# Shaping a minibinder for an archaeal lipoyl-binding domain protein

The target is a lipoyl-binding domain-containing protein from a Candidatus Bathyarchaeota archaeon, and the sequence used here may be just one of its domains.

Target sequence: MVWLASGEFIKYLYMPKVEIKSLKPKSKMTVLAWLKDEGEIFVRLEPILYVKTDVGVVEVKAPQTGVLQKKLVDEGAAITVGQPLAIFTEPGERVRFYGG

The binder is a helical miniprotein of 93 residues.

Starting binder: SEEELRVFEAALRRALESFSGIDPERFLEAFFKDLERSGDREELSEALRRGGLEAKAQIHKAIRDFAKRNPDIISLEEARRLADASIEILESQ

Here is the predicted structure of the unmutated complex.
Amino acid sequence: MVWLASGEFIKYLYMPKVEIKSLKPKSKMTVLAWLKDEGEIFVRLEPILYVKTDVGVVEVKAPQTGVLQKKLVDEGAAITVGQPLAIFTEPGERVRFYGG
Amino acid sequence: SEEELRVFEAALRRALESFSGIDPERFLEAFFKDLERSGDREELSEALRRGGLEAKAQIHKAIRDFAKRNPDIISLEEARRLADASIEILESQ
């Protein structure tokens, strides 16, 4: 069963834990740039966005193949580890494009 | 820092050779004027000096921001392709 609004079939792209040997866990992080638009397909390990952190730039990669359904944060937004950044679904499920 | 921007400009020029709908000289003139006006020139120059993911991220950001402000010159899809191509050229050197 596939639901666009269902939590059972939507998936979240989370801000990953940054491995910090010498920095505090409360490092400031902001969205630097999105590389995908809503409705685009991506494959596992493909870069989805860049995040600026105290230790430099982090590349957030797709955890699995999917279709980007919604960006939850804008460029310039402050974010934290574990924060949901986007909603996606598996490919071939009922995919809706809202803009183009 | 001027050296890094000059090397990046050369990479952009080479990458633009594969783009049939974009005049390289028109793009380069507009892009670097926009970079000056937006105040991002020094940030890009420093990122290029550092290299790695910092350079990749700032290249993508700068070209994407330019495309947003200049959709008549380059689309967002073309901007992503240009950034990827210019990064490949920079990494090959």

The target site consists of strands and their adjoining loops. It offers hydrophobic side chains at L32, L35, Y50 and V57, with charged residues such as D37, K52 and E75 nearby. The starting binder meets it with helix 4.

All structures and outcomes here are computed, with no measurements behind them. Each round tests substitutions on the baseline, the best design up to that point.

## Round 1: L53D/R64H

Q: On binder helix 4, L53 rests against target V57 and R64 forms a salt bridge with target D37. What do aspartate and histidine do in their places?

A: Predicted affinity decreases sharply, and no reliable complex emerges. Aspartate puts a charge beside a hydrophobic side chain, while histidine is shorter than arginine and mostly neutral. Either could be responsible.

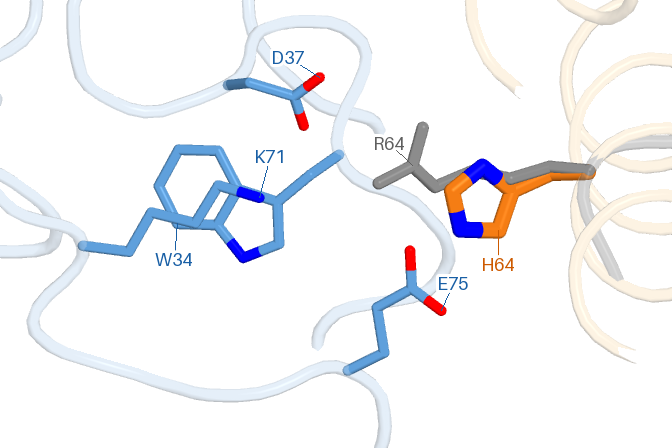
R64H, with the variant overlaid on the earlier pose, shows the old side chain in gray, the new in orange and target W34, D37, K71 and E75 in blue. Throughout, dashed lines are the polar contacts of just the one model drawn; the discussion ignores those that don't recur across predictions.

## Round 2: Q58W

Q: Binder Q58, also on helix 4, only grazes target L32. How does a large aromatic ring fare here?

A: Predicted affinity is essentially unchanged. The tryptophan does settle against L32, but that contact alone brings no clear benefit, and the baseline stays.

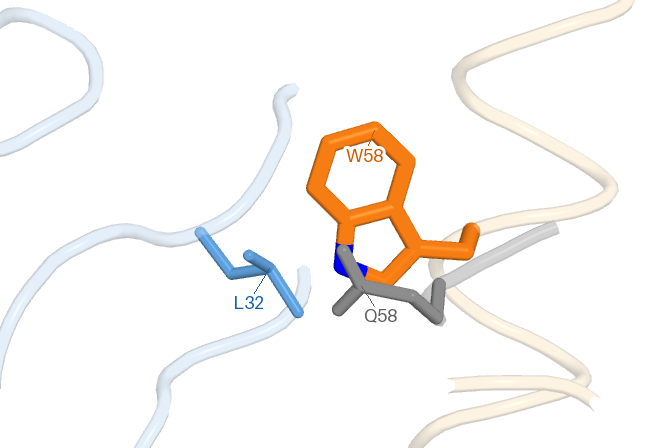
Q58W is shown beside target L32.

## Round 3: K56R

Q: K56 on binder helix 4 makes only glancing contact with target Y50. Does arginine change anything?

A: The variant performs on a par with the baseline in silico and is not kept. Arginine preserves the positive charge and sits just as loosely against Y50.

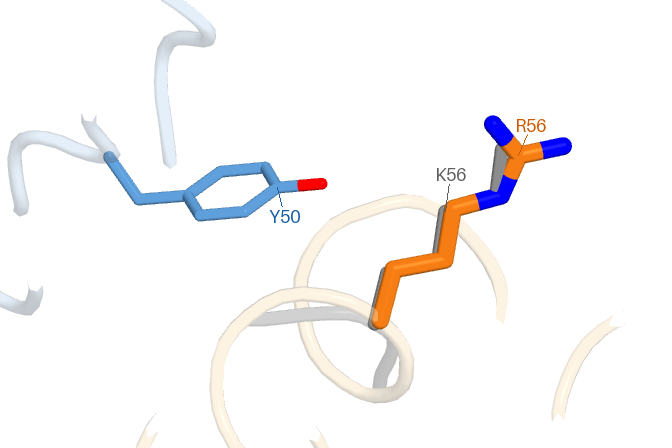
K56R is shown with target Y50.

## Round 4: K56T

Q: What if the same lysine, at the edge of target Y50, becomes a short, uncharged threonine?

A: Again predicted affinity holds steady, so the lysine remains. Threonine also just brushes Y50, suggesting that neither length nor charge matters much here in this design.

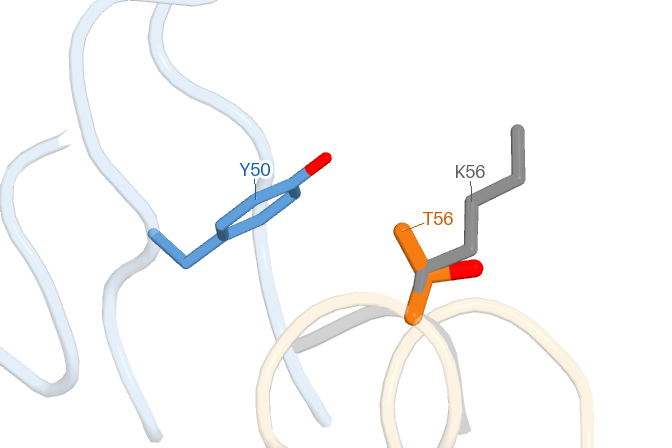
K56T is shown next to target Y50.

## Round 5: Q58W/K61H

Q: Binder Q58 skims target L32, and K61, one helical turn along, lies against target A33. What happens with tryptophan and histidine together?

A: Predicted affinity increases, and Q58W/K61H becomes the baseline. W58 contacts target L32 and K52, while H61 leans on L32 and hydrogen-bonds to its backbone. Elsewhere, binder L53 reaches Y50, E54 hydrogen-bonds to the V57 backbone, and R64 meets W34.

Since Q58W alone made little difference, the histidine probably matters, either by itself or in partnership with the tryptophan.

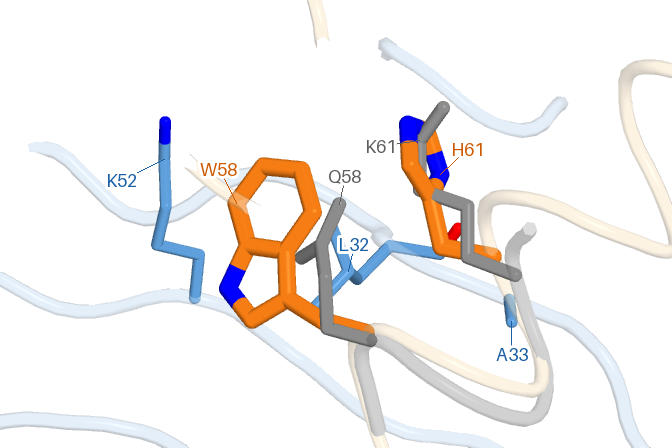
Q58W and K61H are shown with target L32, A33 and K52.

## Round 6: E54Q/R64E

Q: Binder E54 touches target V57 and bonds to its backbone. R64 now forms salt bridges with target D37 and E75 and a hydrogen bond to the W34 backbone. What follows from neutralizing the first and reversing the charge of the second?

A: The pair underperforms badly in silico, with no dependable binding pose. Glutamate at 64 would face two acidic residues, making repulsion a likely cause, although E54Q may contribute.

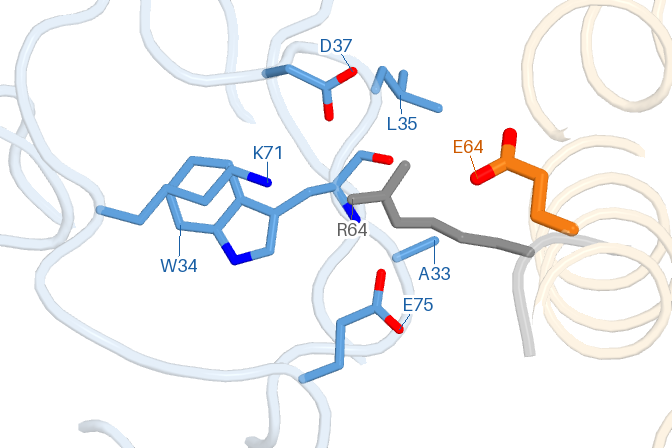
R64E is shown among target A33, W34, L35, D37, K71 and E75.

## Round 7: R64M

Q: Binder R64 lies along target W34 as well as pairing with D37 and E75. How does methionine, long but uncharged, compare?

A: Predicted affinity decreases steeply. M64 keeps no stable contact with the target. R80, on binder helix 5, picks up a salt bridge with D37 but loses its hydrogen bond to the L35 backbone.

This single substitution shows that R64 matters, most likely for the charge and hydrogen bonding that methionine cannot supply.

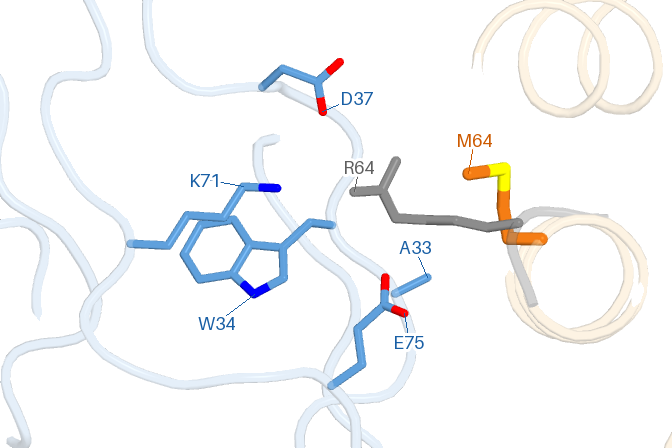
R64M is shown with target A33, W34, D37, K71 and E75.

## Round 8: E54K/A57L

Q: Binder E54 bonds to the backbone of target V57, and binder A57 nestles against target Y50 and V57. What do lysine and leucine make of these spots?

A: The result is a large decrease in predicted affinity, without a credible docked structure. Lysine cannot accept a hydrogen bond as glutamate does, and leucine may be too big for the alanine's space. The two effects cannot be separated here.

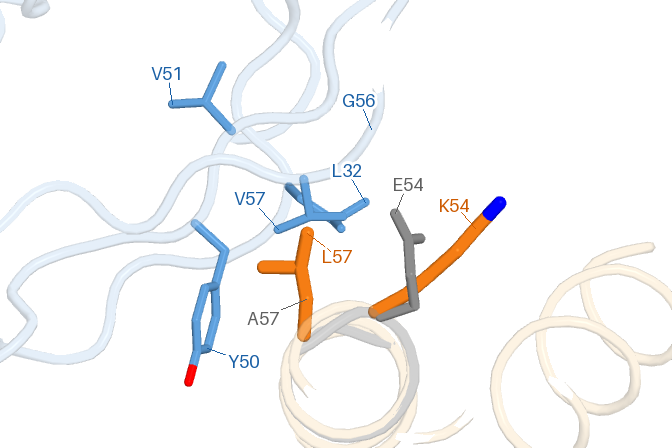
E54K and A57L, with the variant overlaid on the earlier pose, are shown near target L32, Y50, V51, G56 and V57.

## Round 9: L53F

Q: Binder L53 sits against target Y50, V57 and E59. What is the effect of phenylalanine, a larger hydrophobic residue?

A: L53F underperforms by a wide margin in silico, and its placement on the target is uncertain. The side chain is still nonpolar, so the rigid ring's size or shape is the likely problem.

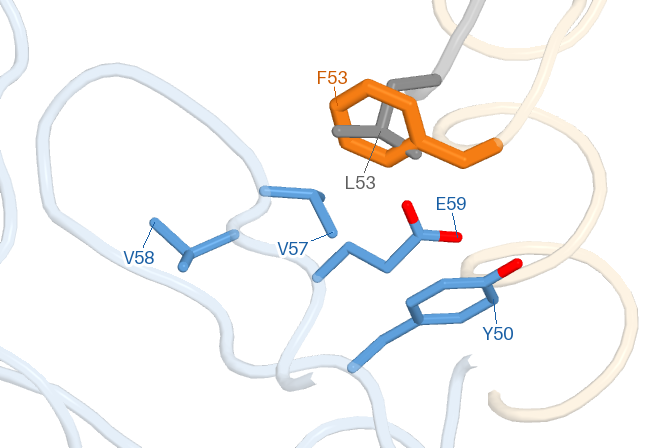
L53F is shown with target Y50, V57, V58 and E59.

## Round 10: L53V/E77S

Q: Binder L53 touches target Y50, V57 and E59, while E77 on helix 5 has no lasting target contact. How do the smaller valine and serine fare?

A: This variant outperforms the baseline in silico, and both substitutions carry forward. V53 keeps Y50 and V57 but no longer reaches E59, and S77 remains off the interface. Binder E43 gains a salt bridge with target K52 and R80 settles against L35, while R64 stops resting on W34.

A compact valine may seat the helix more comfortably, but an indirect effect of E77S cannot be excluded.

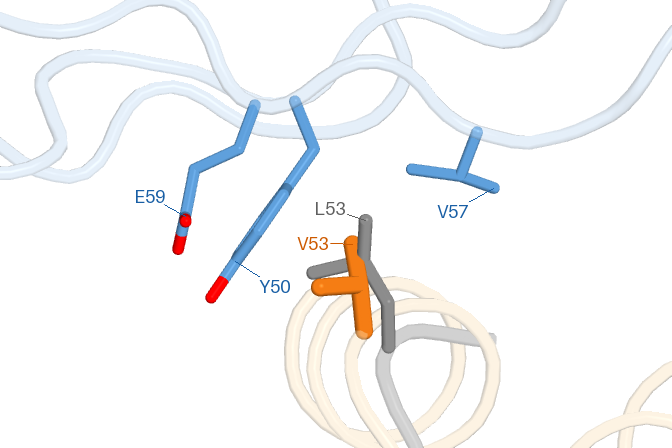
L53V is shown with target Y50, V57 and E59.

## Round 11: A57M

Q: The methyl group of binder A57 meets target Y50 and V57. What about a longer, flexible methionine?

A: Predicted affinity decreases drastically, and the modelled complex becomes unreliable. The helix apparently runs too close to the target here to fit even a pliable side chain of that size, in line with the A57L variant.

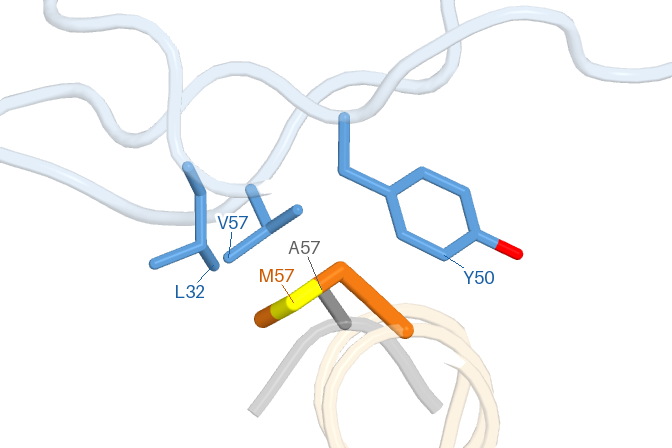
A57M is shown with target L32, Y50 and V57.

## Round 12: K56L/R80Y

Q: Binder K56 brushes target Y50. R80 touches target L35, bonds to its backbone and forms a salt bridge with E40. What happens when they become leucine and tyrosine?

A: The design underperforms heavily in silico, yielding no trustworthy pose. Tyrosine cannot maintain the salt bridge, and position 56 has tolerated other changes, so R80Y is the likelier cause. Neither is tested alone, however.

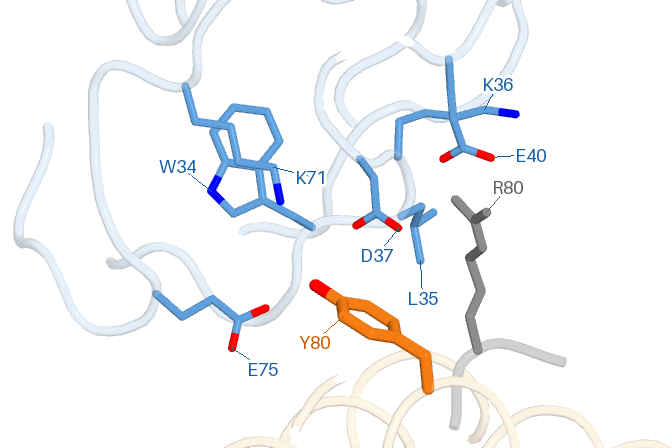
R80Y is shown with target W34, L35, K36, D37, E40, K71 and E75.

## Round 13: V53P/H60R

Q: On binder helix 4, V53 contacts target Y50 and V57, and H60 lies against target L35 and Y50. How do proline and arginine behave there?

A: A steep decrease in predicted affinity follows, with no convincing arrangement of the two proteins. Proline could distort the helix, and arginine brings a long, charged group to a largely hydrophobic patch. Either might be enough.

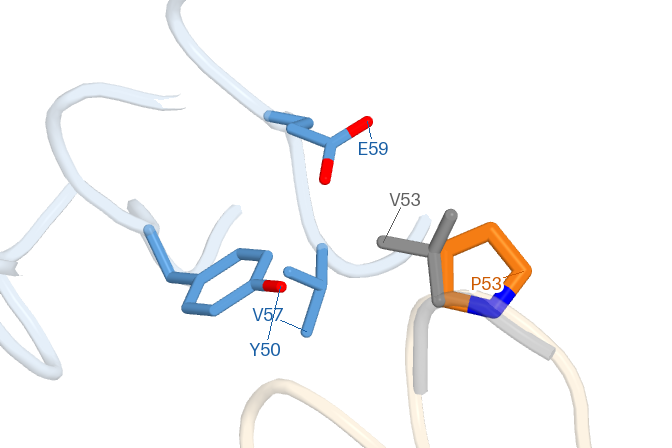
V53P, with the variant overlaid on the earlier pose, is shown near target Y50, V57 and E59.

## Round 14: A57G

Q: Binder A57 still sits against target Y50 and V57. What does removing its methyl group do?

A: Predicted affinity increases, and A57G joins the baseline. The glycine itself has only faint contact with target L32, Y50 and V57, but binder E54 now meets G56 and K56 rests properly on Y50.

Glycine usually costs helix stability, yet here it seems to let the neighboring residues draw closer. That fits the poor showing of the leucine and methionine variants.

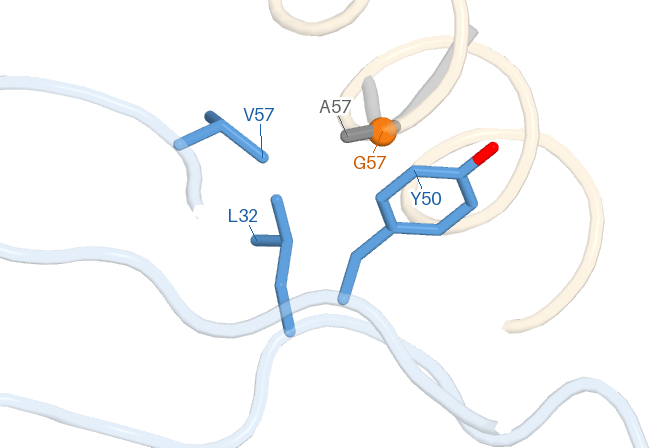
A57G is shown with target L32, Y50 and V57.

## Round 15: K56R

Q: With binder K56 now resting on target Y50, how does arginine compare?

A: There is no appreciable change in predicted affinity, and lysine is retained. R56 keeps the Y50 contact and adds a salt bridge with target E59. Exposed ion pairs often contribute little because water competes for both charges, which may apply here.

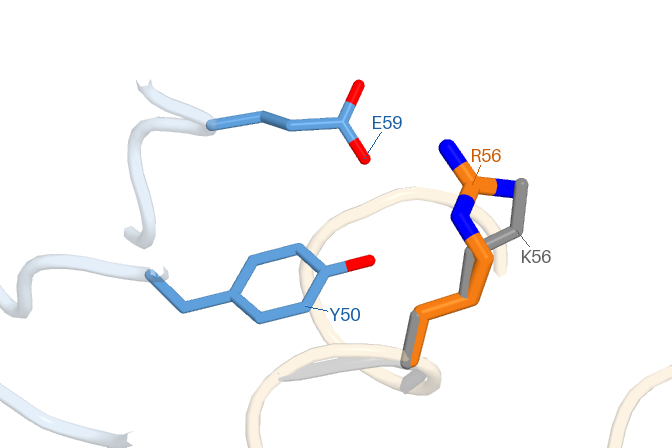
K56R is shown with target Y50 and E59.

## Round 16: E4D/E43D

Q: E4 on binder helix 1 has no persistent target contact, and E43 on helix 3 now only grazes target K52. Does shortening both to aspartate matter?

A: The variant roughly ties the baseline in silico and is set aside. Neither aspartate holds a target contact, suggesting that the light touch on K52 contributes little.

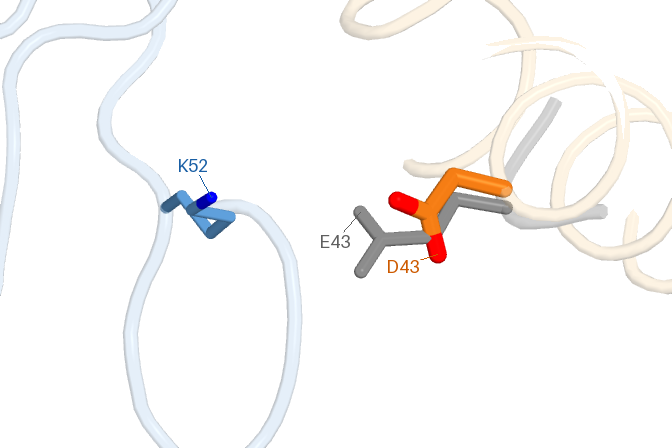
E43D is shown with target K52.

## Round 17: H61K

Q: Binder H61 leans on target L32 and hydrogen-bonds to its backbone. What happens if the original lysine returns?

A: Predicted affinity decreases, so histidine stays. K61 still touches L32 but makes no backbone hydrogen bond. This isolates a benefit of histidine in the current design, plausibly because its ring holds a polar group in place better than a flexible lysine can.

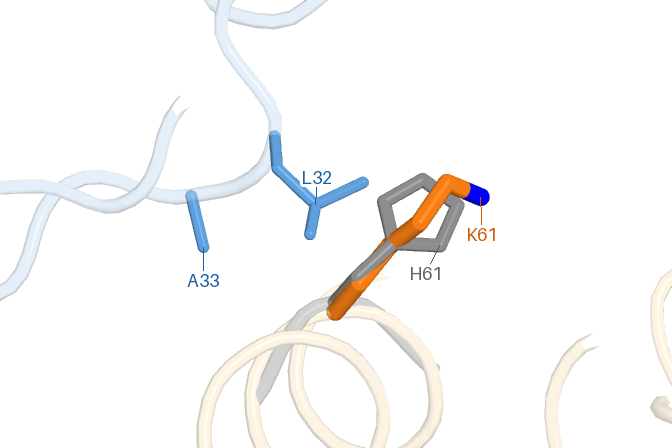
H61K is shown with target L32 and A33.

## Round 18: E54L/R80K

Q: Binder E54 contacts target G56 and V57 and bonds to the V57 backbone, while R80 engages the L35 backbone and E40. How do leucine and lysine fare in these roles?

A: They underperform severely in silico, leaving the binding pose in doubt. Leucine's side chain cannot hydrogen-bond, and lysine keeps the charge but lacks arginine's reach and broad bonding head. Either loss could explain the result.

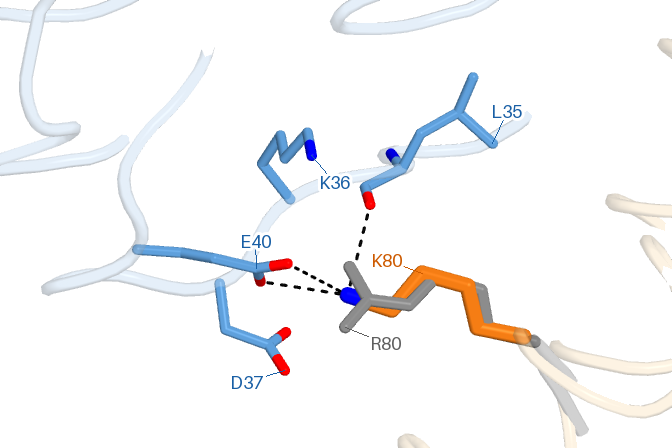
R80K is shown with target L35, K36, D37 and E40.

## The resulting design: L53V/A57G/Q58W/K61H/E77S

The best design overall is the baseline set in round 14. It far outperforms the starting binder in silico, and its interface is predicted with confidence.

Final binder: SEEELRVFEAALRRALESFSGIDPERFLEAFFKDLERSGDREELSEALRRGGVEAKGWIHHAIRDFAKRNPDIISLSEARRLADASIEILESQ

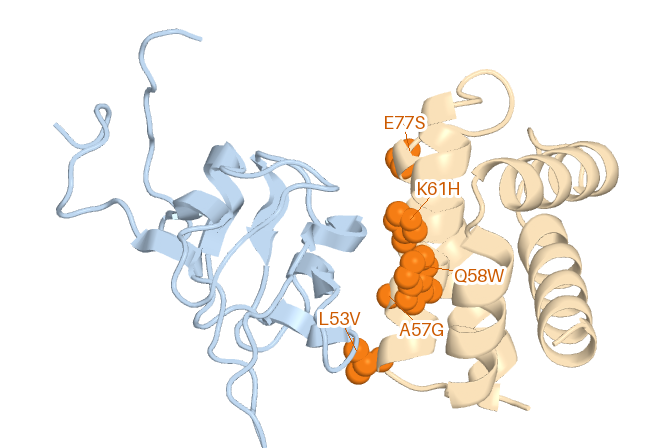
The final complex shows the target in pale blue and the binder in pale orange, with side chains that differ from the start as orange spheres.

## What this target wants from a binder

The predictions favor a helix lying close against target Y50 and V57. That means glycine at binder position 57 and a modest aliphatic residue at 53, where the best design has valine. H60 covers target L35 and Y50, and W58 covers L32 and K52, though tryptophan alone brings no clear gain. Position 56 accepts lysine or arginine.

Polar anchors surround this patch. The clearest cases are histidine at 61, bonding to the target L32 backbone, and arginine at 64, which in the final model pairs with target E75, as does binder K68. E54, bonding to the V57 backbone, and R80, engaging L35 and E40, also look worth keeping, although they are only ever changed alongside other residues.

The predictions argue against bulk at 57, phenylalanine at 53 and loss of the positive charge at 64. Aspartate or proline at 53 is also suspect, on the weaker evidence of paired substitutions. Overall, they favor a close fit and well-placed hydrogen bonds over larger hydrophobic side chains.